Mutating a nanobody against a Lactococcus bacteriocin immunity protein

The starting design was a 117-residue nanobody that sat with all three CDR loops against a largely helical face of a Lactococcus bacteriocin immunity protein.

Target sequence: MDDKSKELYNMLDSAYNDPEIKGEKELTDLILSAADKLEKECDYVAVISDLSRGISKYYMSHKILPEKMGNIYDYIKPDVAHHQLDSKLLRDQAVASGLMASSYIF

Starting nanobody: EVQLVESGGGLVQTGGSLRLSCTASGSISSFFLMGWYRQVPGTQYELVAGIFDAGIIVYEDSVKGRFTISRDNAKNTLYLQMNSLKPEDTGMYYCAGHNLHTGYESWGQGTQVTVSS

In silico complex, binder last:
Amino acid sequence: MDDKSKELYNMLDSAYNDPEIKGEKELTDLILSAADKLEKECDYVAVISDLSRGISKYYMSHKILPEKMGNIYDYIKPDVAHHQLDSKLLRDQAVASGLMASSYIF
Amino acid sequence: EVQLVESGGGLVQTGGSLRLSCTASGSISSFFLMGWYRQVPGTQYELVAGIFDAGIIVYEDSVKGRFTISRDNAKNTLYLQMNSLKPEDTGMYYCAGHNLHTGYESWGQGTQVTVSS
Repeated sequence: MDDKSKELYNMLDSAYNDPEIKGEKELTDLILSAADKLEKECDYVAVISDLSRGISKYYMSHKILPEKMGNIYDYIKPDVAHHQLDSKLLRDQAVASGLMASSYIF
Repeated sequence: EVQLVESGGGLVQTGGSLRLSCTASGSISSFFLMGWYRQVPGTQYELVAGIFDAGIIVYEDSVKGRFTISRDNAKNTLYLQMNSLKPEDTGMYYCAGHNLHTGYESWGQGTQVTVSS
């Protein structure tokens, strides 16, 4: 596991044991899923994208986000945002060149 | 404190289109989440579409494929393109921005959308 994955894993472990999160099954399931994928050395960008989406979905349903979940969101945000920008840039370049004119890709 | 002002509402027939704009007095990139909410009289506010500062976009199920949220950070403006409008889309539409760490929320005054049959 690389340094980013190790740090994220430690943050997930800390959040899992937080009293404000322990009773929130949706959050604990999300944490455990992300931690398992990091241990199995799944693609880091896929893990943080799923994690960011799960945190966002939780907020939309509950209108509140426990502090440690917010800290995790902030930690992964630069790499999630960078991936979103790179995907958009590649799609825009492909459309300009005509390579992907028949499909919609992020 | 960022102030939000909506525009672009109006009366439109079923099947029509509207484009809502939400102009901010300051940088919209400081919001954790910006979104469009609607309220039909006698109901609670419902999120229609949201865009997170990390770029994740969410839609309420009933508007997927018909509505598109977007933002232009250079213009400090959030948009909602509404196509294939239905009478059930009628309501007051609010732009809102949420700051994660301060708990700060900024809400516009709303713009009315009325879809006639």

The structures were modeled, so every binding effect should be read as a prediction. Numbering runs sequentially along each chain, without an antibody scheme.

Target Met60 lay among the nanobody's Leu33, Leu47, Phe52 and Val58. Nearby, CDR2 hydrogen-bonded to target Tyr73 through Asp53 and the Ala54 backbone, and Asp53 also formed a salt bridge with target Lys77. CDR1 covered target Tyr59, while CDR3 reached target Leu65, Gly70 and Asp74.

The first mutant combined F52L and I56E in CDR2. Phe52 had rested on target Ser56 and Met60, and Ile56 on target Arg53. The pair was predicted to impair binding, so the start remained the parent sequence. The mutant could not be placed reliably, leaving the cause open.

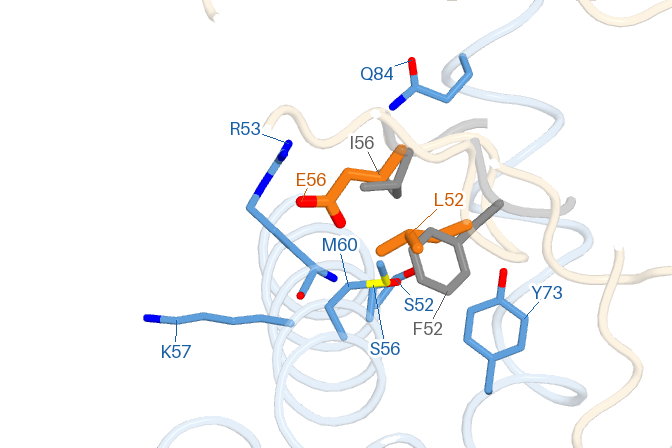
F52L and I56E overlaid on the earlier pose near target Arg53, Ser56 and Met60, with old side chains gray, new ones orange and target residues blue. Dashes in these pictures mark polar contacts in a single prediction; the discussion ignores those that don't recur across predictions.

F52D alone put a carboxylate where the ring had met target Ser56 and Met60. Its predicted effect was favorable, and it was carried forward. The nanobody shifted, with Asp52 hydrogen-bonding to target Tyr73. Framework Tyr37 now bonded to the target's Met60 backbone and lay against Met60 and Lys63. These gains apparently outweighed losing the Phe32 contact with target Tyr59 and the bonds from Asp53 and Ala54 to target Tyr73.

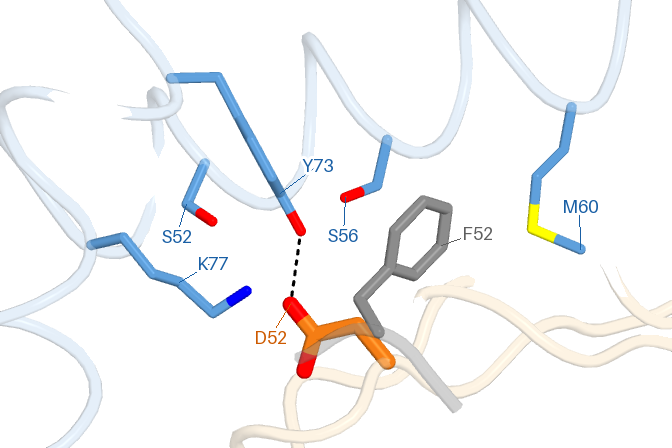
F52D beside target Ser56, Met60 and Tyr73.

F32W and D52L changed two neighbors of target Tyr73, which Phe32 grazed and Asp52 hydrogen-bonded. This binder was predicted to fall far short of the parent sequence. No dependable pose emerged, although leucine cannot supply aspartate's polar interactions, which may have contributed.

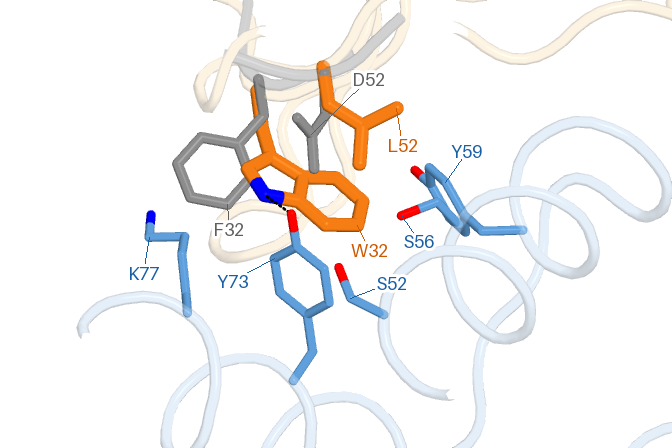
F32W and D52L near target Tyr59, Tyr73 and Lys77.

Next came L33D and G55T. Leu33 lay against target Ser56, Tyr59 and Met60, whereas Gly55 only brushed target Gln84. After these mutations, computed affinity dropped sharply. The placement was uncertain, but burying a charge against tyrosine and methionine would plausibly be costly.

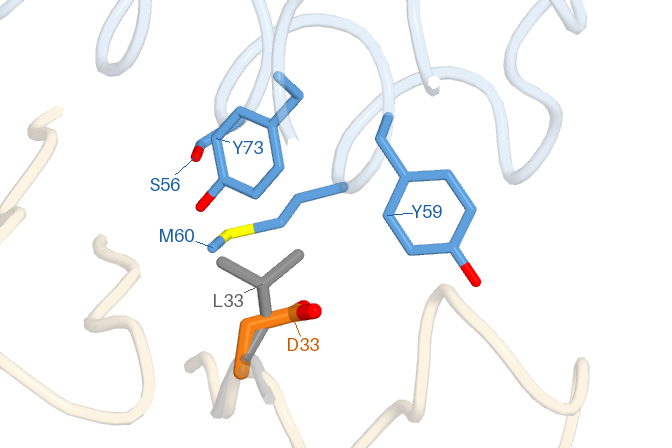
L33D facing target Ser56, Tyr59 and Met60.

F32L and G35N altered CDR1 residues in faint contact with target Tyr73 and Met60, respectively. What they produced was much weaker predicted binding, without a settled pose. Such marginal contacts did not explain so large a loss.

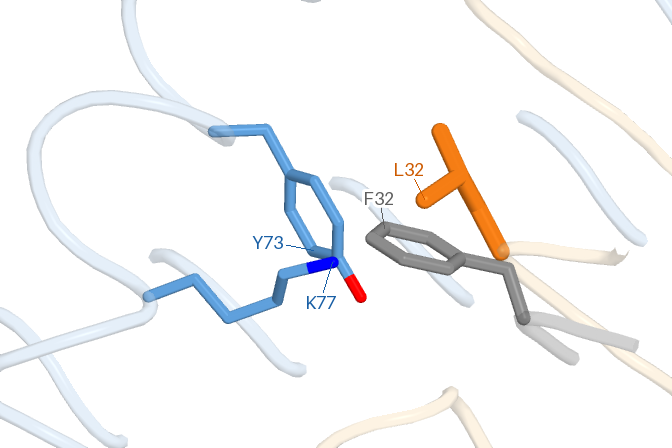
F32L near target Tyr73 and Lys77.

M34L and G50Q replaced two residues at the fringe of target Met60. Together they were expected to weaken binding severely. Glutamine might have crowded a space that glycine left free, but there was no trustworthy complex in which to check this.

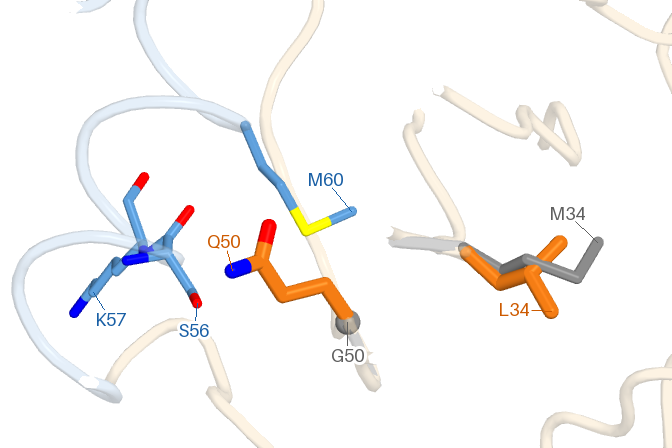
M34L and G50Q overlaid on the earlier pose near target Ser56, Lys57 and Met60.

I57P changed a residue whose backbone hydrogen-bonded to target Arg53. The computed effect was about neutral, and the parent sequence stayed. Proline only skimmed Arg53, and Asp52 lost its bond to target Tyr73, but the nanobody's own Tyr59 gained a backbone bond to target Lys57, perhaps compensating.

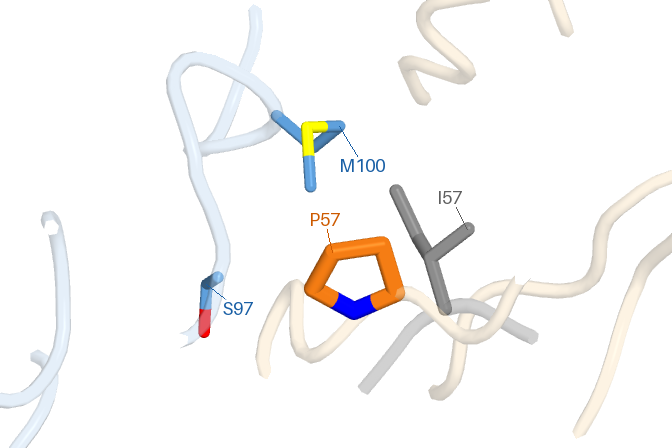
I57P shown with target Ser97 and Met100.

I56Y and I57E changed both the side chain lying on target Arg53, Val80 and Gln84 and its neighbor, backbone-bonded to Arg53. The resulting binder was expected to underperform the parent sequence. With its position unresolved, the added bulk and added charge were equally possible causes.

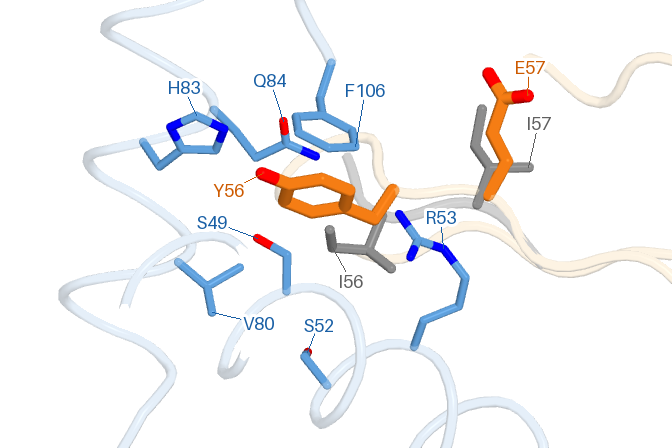
I56Y and I57E overlaid on the earlier pose near target Arg53, Val80 and Gln84.

D52M, on its own, replaced the carboxylate bonded to target Tyr73. A large loss of predicted affinity followed, and no convincing pose. This suggested that position 52 preferred a short polar side chain to a hydrophobic one, though perhaps not just for that bond, which I57P had lost without net cost.

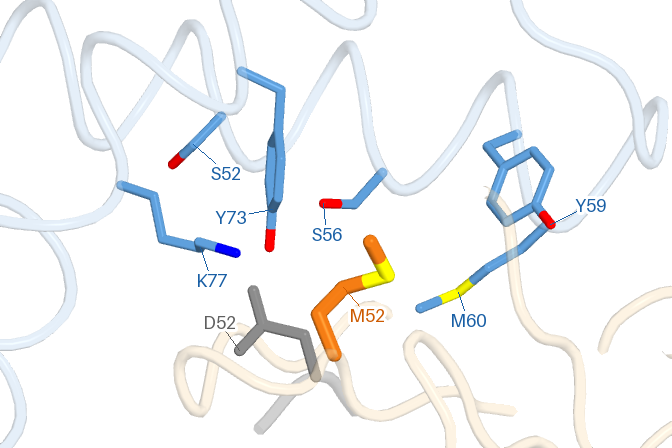
D52M among target Ser56, Met60 and Tyr73.

I56V trimmed the residue on target Arg53, Val80 and Gln84, while V58Y enlarged one on target Arg53 and Lys57. The modeled result was tighter binding, and both entered the parent sequence. Val56 kept target Arg53 and Tyr58 kept target Lys57, while Leu47 gained contact with target Lys57 and His98 with target Met60. Better overall seating seemed likely, though neither mutation could be credited separately.

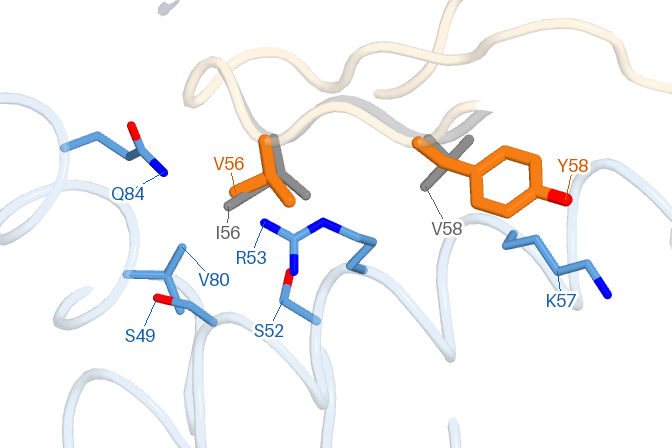
I56V and V58Y beside target Arg53, Lys57, Val80 and Gln84.

L33V shortened the side chain on target Ser56, Tyr59 and Met60, and Y58F removed the hydroxyl from the ring on target Lys57. The combination was predicted to impair binding. Val33 no longer reached target Ser56, and CDR3 lost Leu100's contact with target Tyr73 and His101's bond to target Asp74. Broader packing by Phe58 and Phe32, plus an Asp52 bond to target Ser52, apparently did not make up the difference.

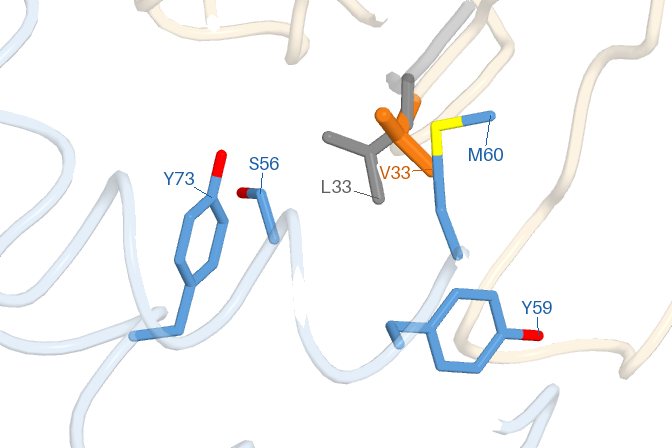
L33V facing target Ser56, Tyr59 and Met60.

G55S was paired with L100Y. Gly55 was just within reach of target Gln84, and Leu100 leaned on target Tyr59 and Tyr73. The predicted effect was favorable, and both were kept. Ser55 remained peripheral, but Tyr100 nestled among target Tyr59, Leu65, Tyr73 and Asp74 and hydrogen-bonded to Asp74 and Lys77. A ring with a polar tip seemed to suit this mixed surface, although its contribution was not separated from the serine's.

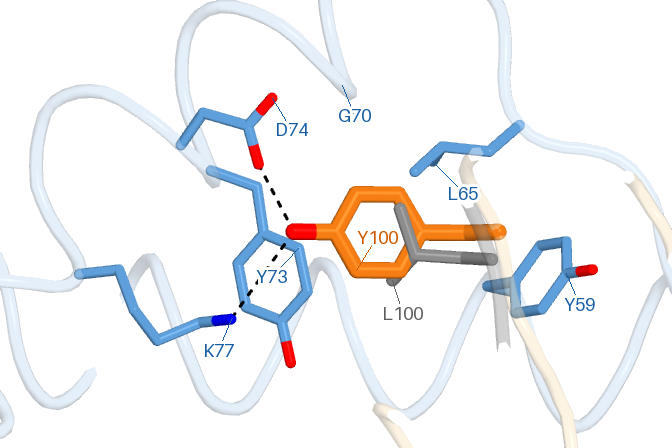
L100Y among target Tyr59, Leu65, Tyr73, Asp74 and Lys77.

M34V changed a residue grazing target Met60, while Y100L removed the ring bonded to target Asp74 and Lys77. This binder was predicted to trail the parent sequence badly and had no well-defined pose. Losing the tyrosine's bonds was a plausible cause, but valine could also have disturbed CDR1.

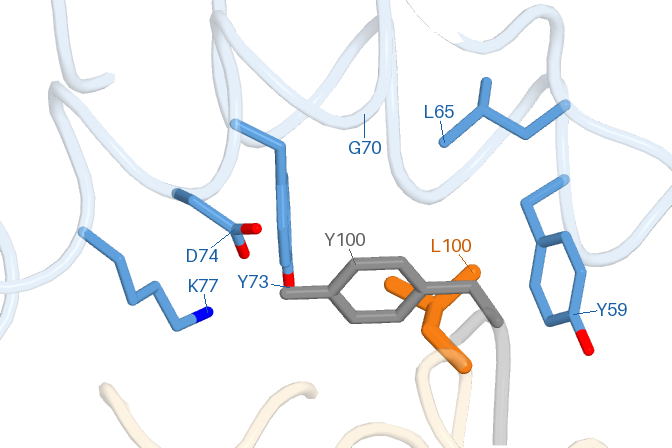
Y100L near target Tyr73, Asp74 and Lys77.

D52F and D53S removed the CDR2 carboxylates that engaged target Tyr73 and Lys77, respectively. Afterward, predicted affinity was far lower. Phe52 lay across target Arg53, Ser56, Lys57 and Met60, and Ser53 bonded to target Gln84. However, target Lys77 lost both its salt bridge and its bond with Tyr100, and Ala54 left target Ala81. Extra packing seemed a poor substitute for that polar network.

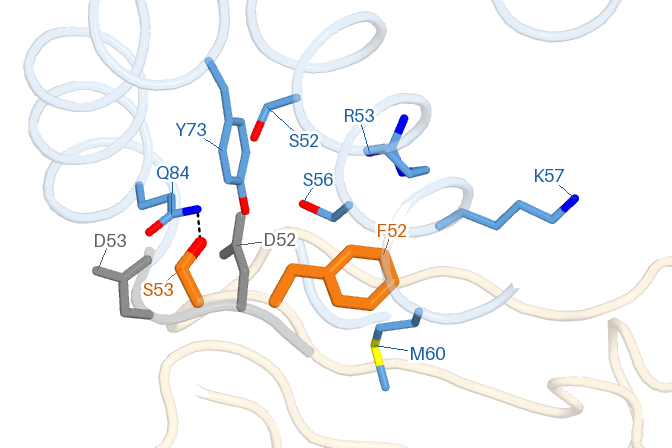
D52F and D53S near target Arg53, Met60, Tyr73 and Gln84.

D52F was then combined with H98V, changing the partner of target Tyr73 and a histidine resting on target Tyr59, Met60 and Lys63. What emerged was much weaker computed binding. In a shifted pose, Phe52 met target Ser56, Lys57 and Met60, but Val98 made only glancing contacts, and nanobody Leu33, Ala54 and Tyr100 all lost some packing. This loosening presumably outweighed target Lys63's new hydrogen bond with Tyr37 and salt bridge with Glu105 of the nanobody.

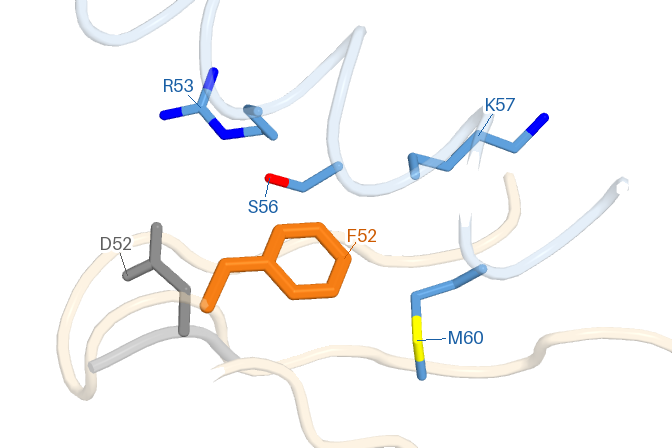
D52F near target Ser56, Lys57 and Met60, with the old binder overlaid on the new pose.

D53S and Y100L replaced both partners of target Lys77, the salt-bridging aspartate and the hydrogen-bonding tyrosine. They were expected to impair binding greatly. Ser53 found no lasting contact, and Leu100 retained only target Tyr59 and Tyr73, pointing again to the polar interactions around target Asp74 and Lys77.

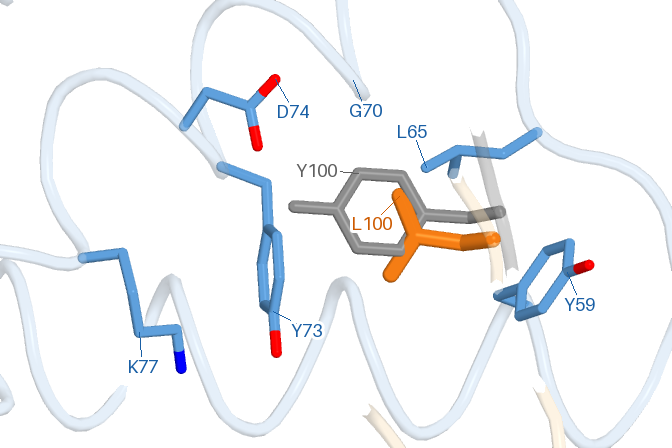
Y100L beside target Tyr59, Tyr73, Asp74 and Lys77.

H98V and N99R altered adjacent CDR3 residues, the first against target Tyr59, Met60 and Lys63, the second scarcely reaching Tyr59. Their computed effect was strongly unfavorable. No reliable pose resulted, so lost histidine packing and a bulky new charge both remained conjectures.

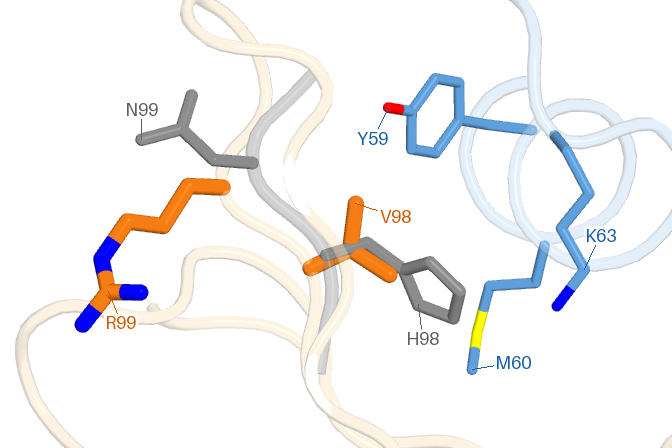
H98V and N99R near target Tyr59, Met60 and Lys63.

D52F and Y100L restored two starting residues in place of those bonded to target Tyr73, Asp74 and Lys77. The mutant was expected to bind far less well than the parent sequence. Its orientation was unclear, but neither replacement side chain could form those hydrogen bonds, which likely mattered.

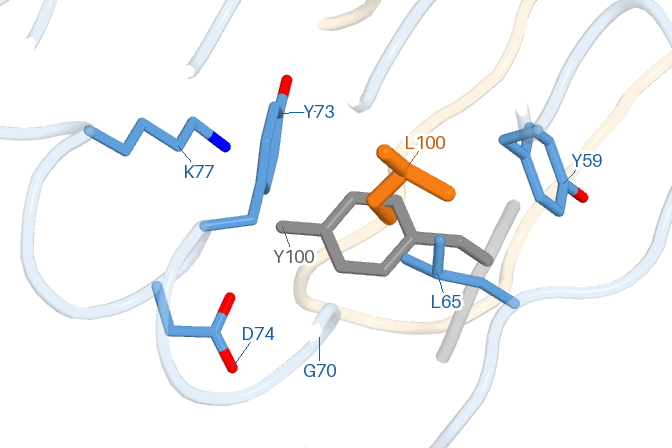
Y100L with target Leu65, Tyr73, Asp74 and Lys77.

H98V and Y100L removed two CDR3 rings that shared target Tyr59 and together extended from target Met60 to Lys77. They produced much weaker binding in the prediction, with no secure placement. Smaller aliphatic side chains presumably could not cover the same surface or satisfy its polar groups.

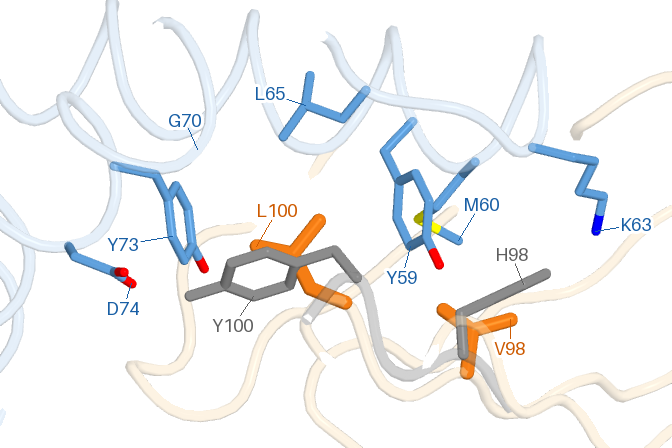
H98V and Y100L near target Tyr59, Met60, Lys63 and Asp74.

The best design overall carried F52D, G55S, I56V, V58Y and L100Y. It was predicted to bind far better than the start, with moderate confidence in the modeled interface.

Final nanobody: EVQLVESGGGLVQTGGSLRLSCTASGSISSFFLMGWYRQVPGTQYELVAGIDDASVIYYEDSVKGRFTISRDNAKNTLYLQMNSLKPEDTGMYYCAGHNYHTGYESWGQGTQVTVSS

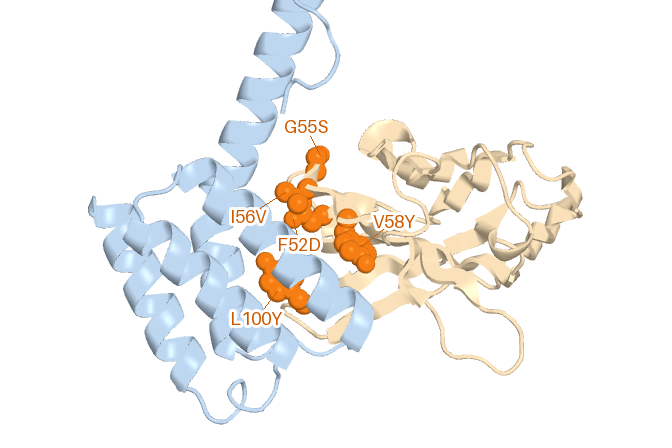
The final complex, with the target pale blue, the nanobody pale orange and side chains differing from the start as orange spheres.

The predictions favored a binder that surrounded the target's Tyr59 and Met60 while meeting the polar groups of its Tyr73, Asp74 and Lys77. On the nanobody, the first job fell to hydrophobic Leu33 and Leu47 and the rings of Tyr37 and His98. The second called for short acidic side chains at 52 and 53 and a hydrogen-bonding aromatic at 100. Alongside them, compact Val56, the Ile57 backbone and aromatic Tyr58 engaged target Arg53 and Lys57.

The clearest thing to avoid was a hydrophobic residue at binder position 52, where single mutations supported the preference. Paired mutations argued, less directly, against charging or shortening Leu33, removing the Asp53 charge, enlarging Gly35 or Gly50, and exchanging His98 or Tyr100 for an aliphatic side chain.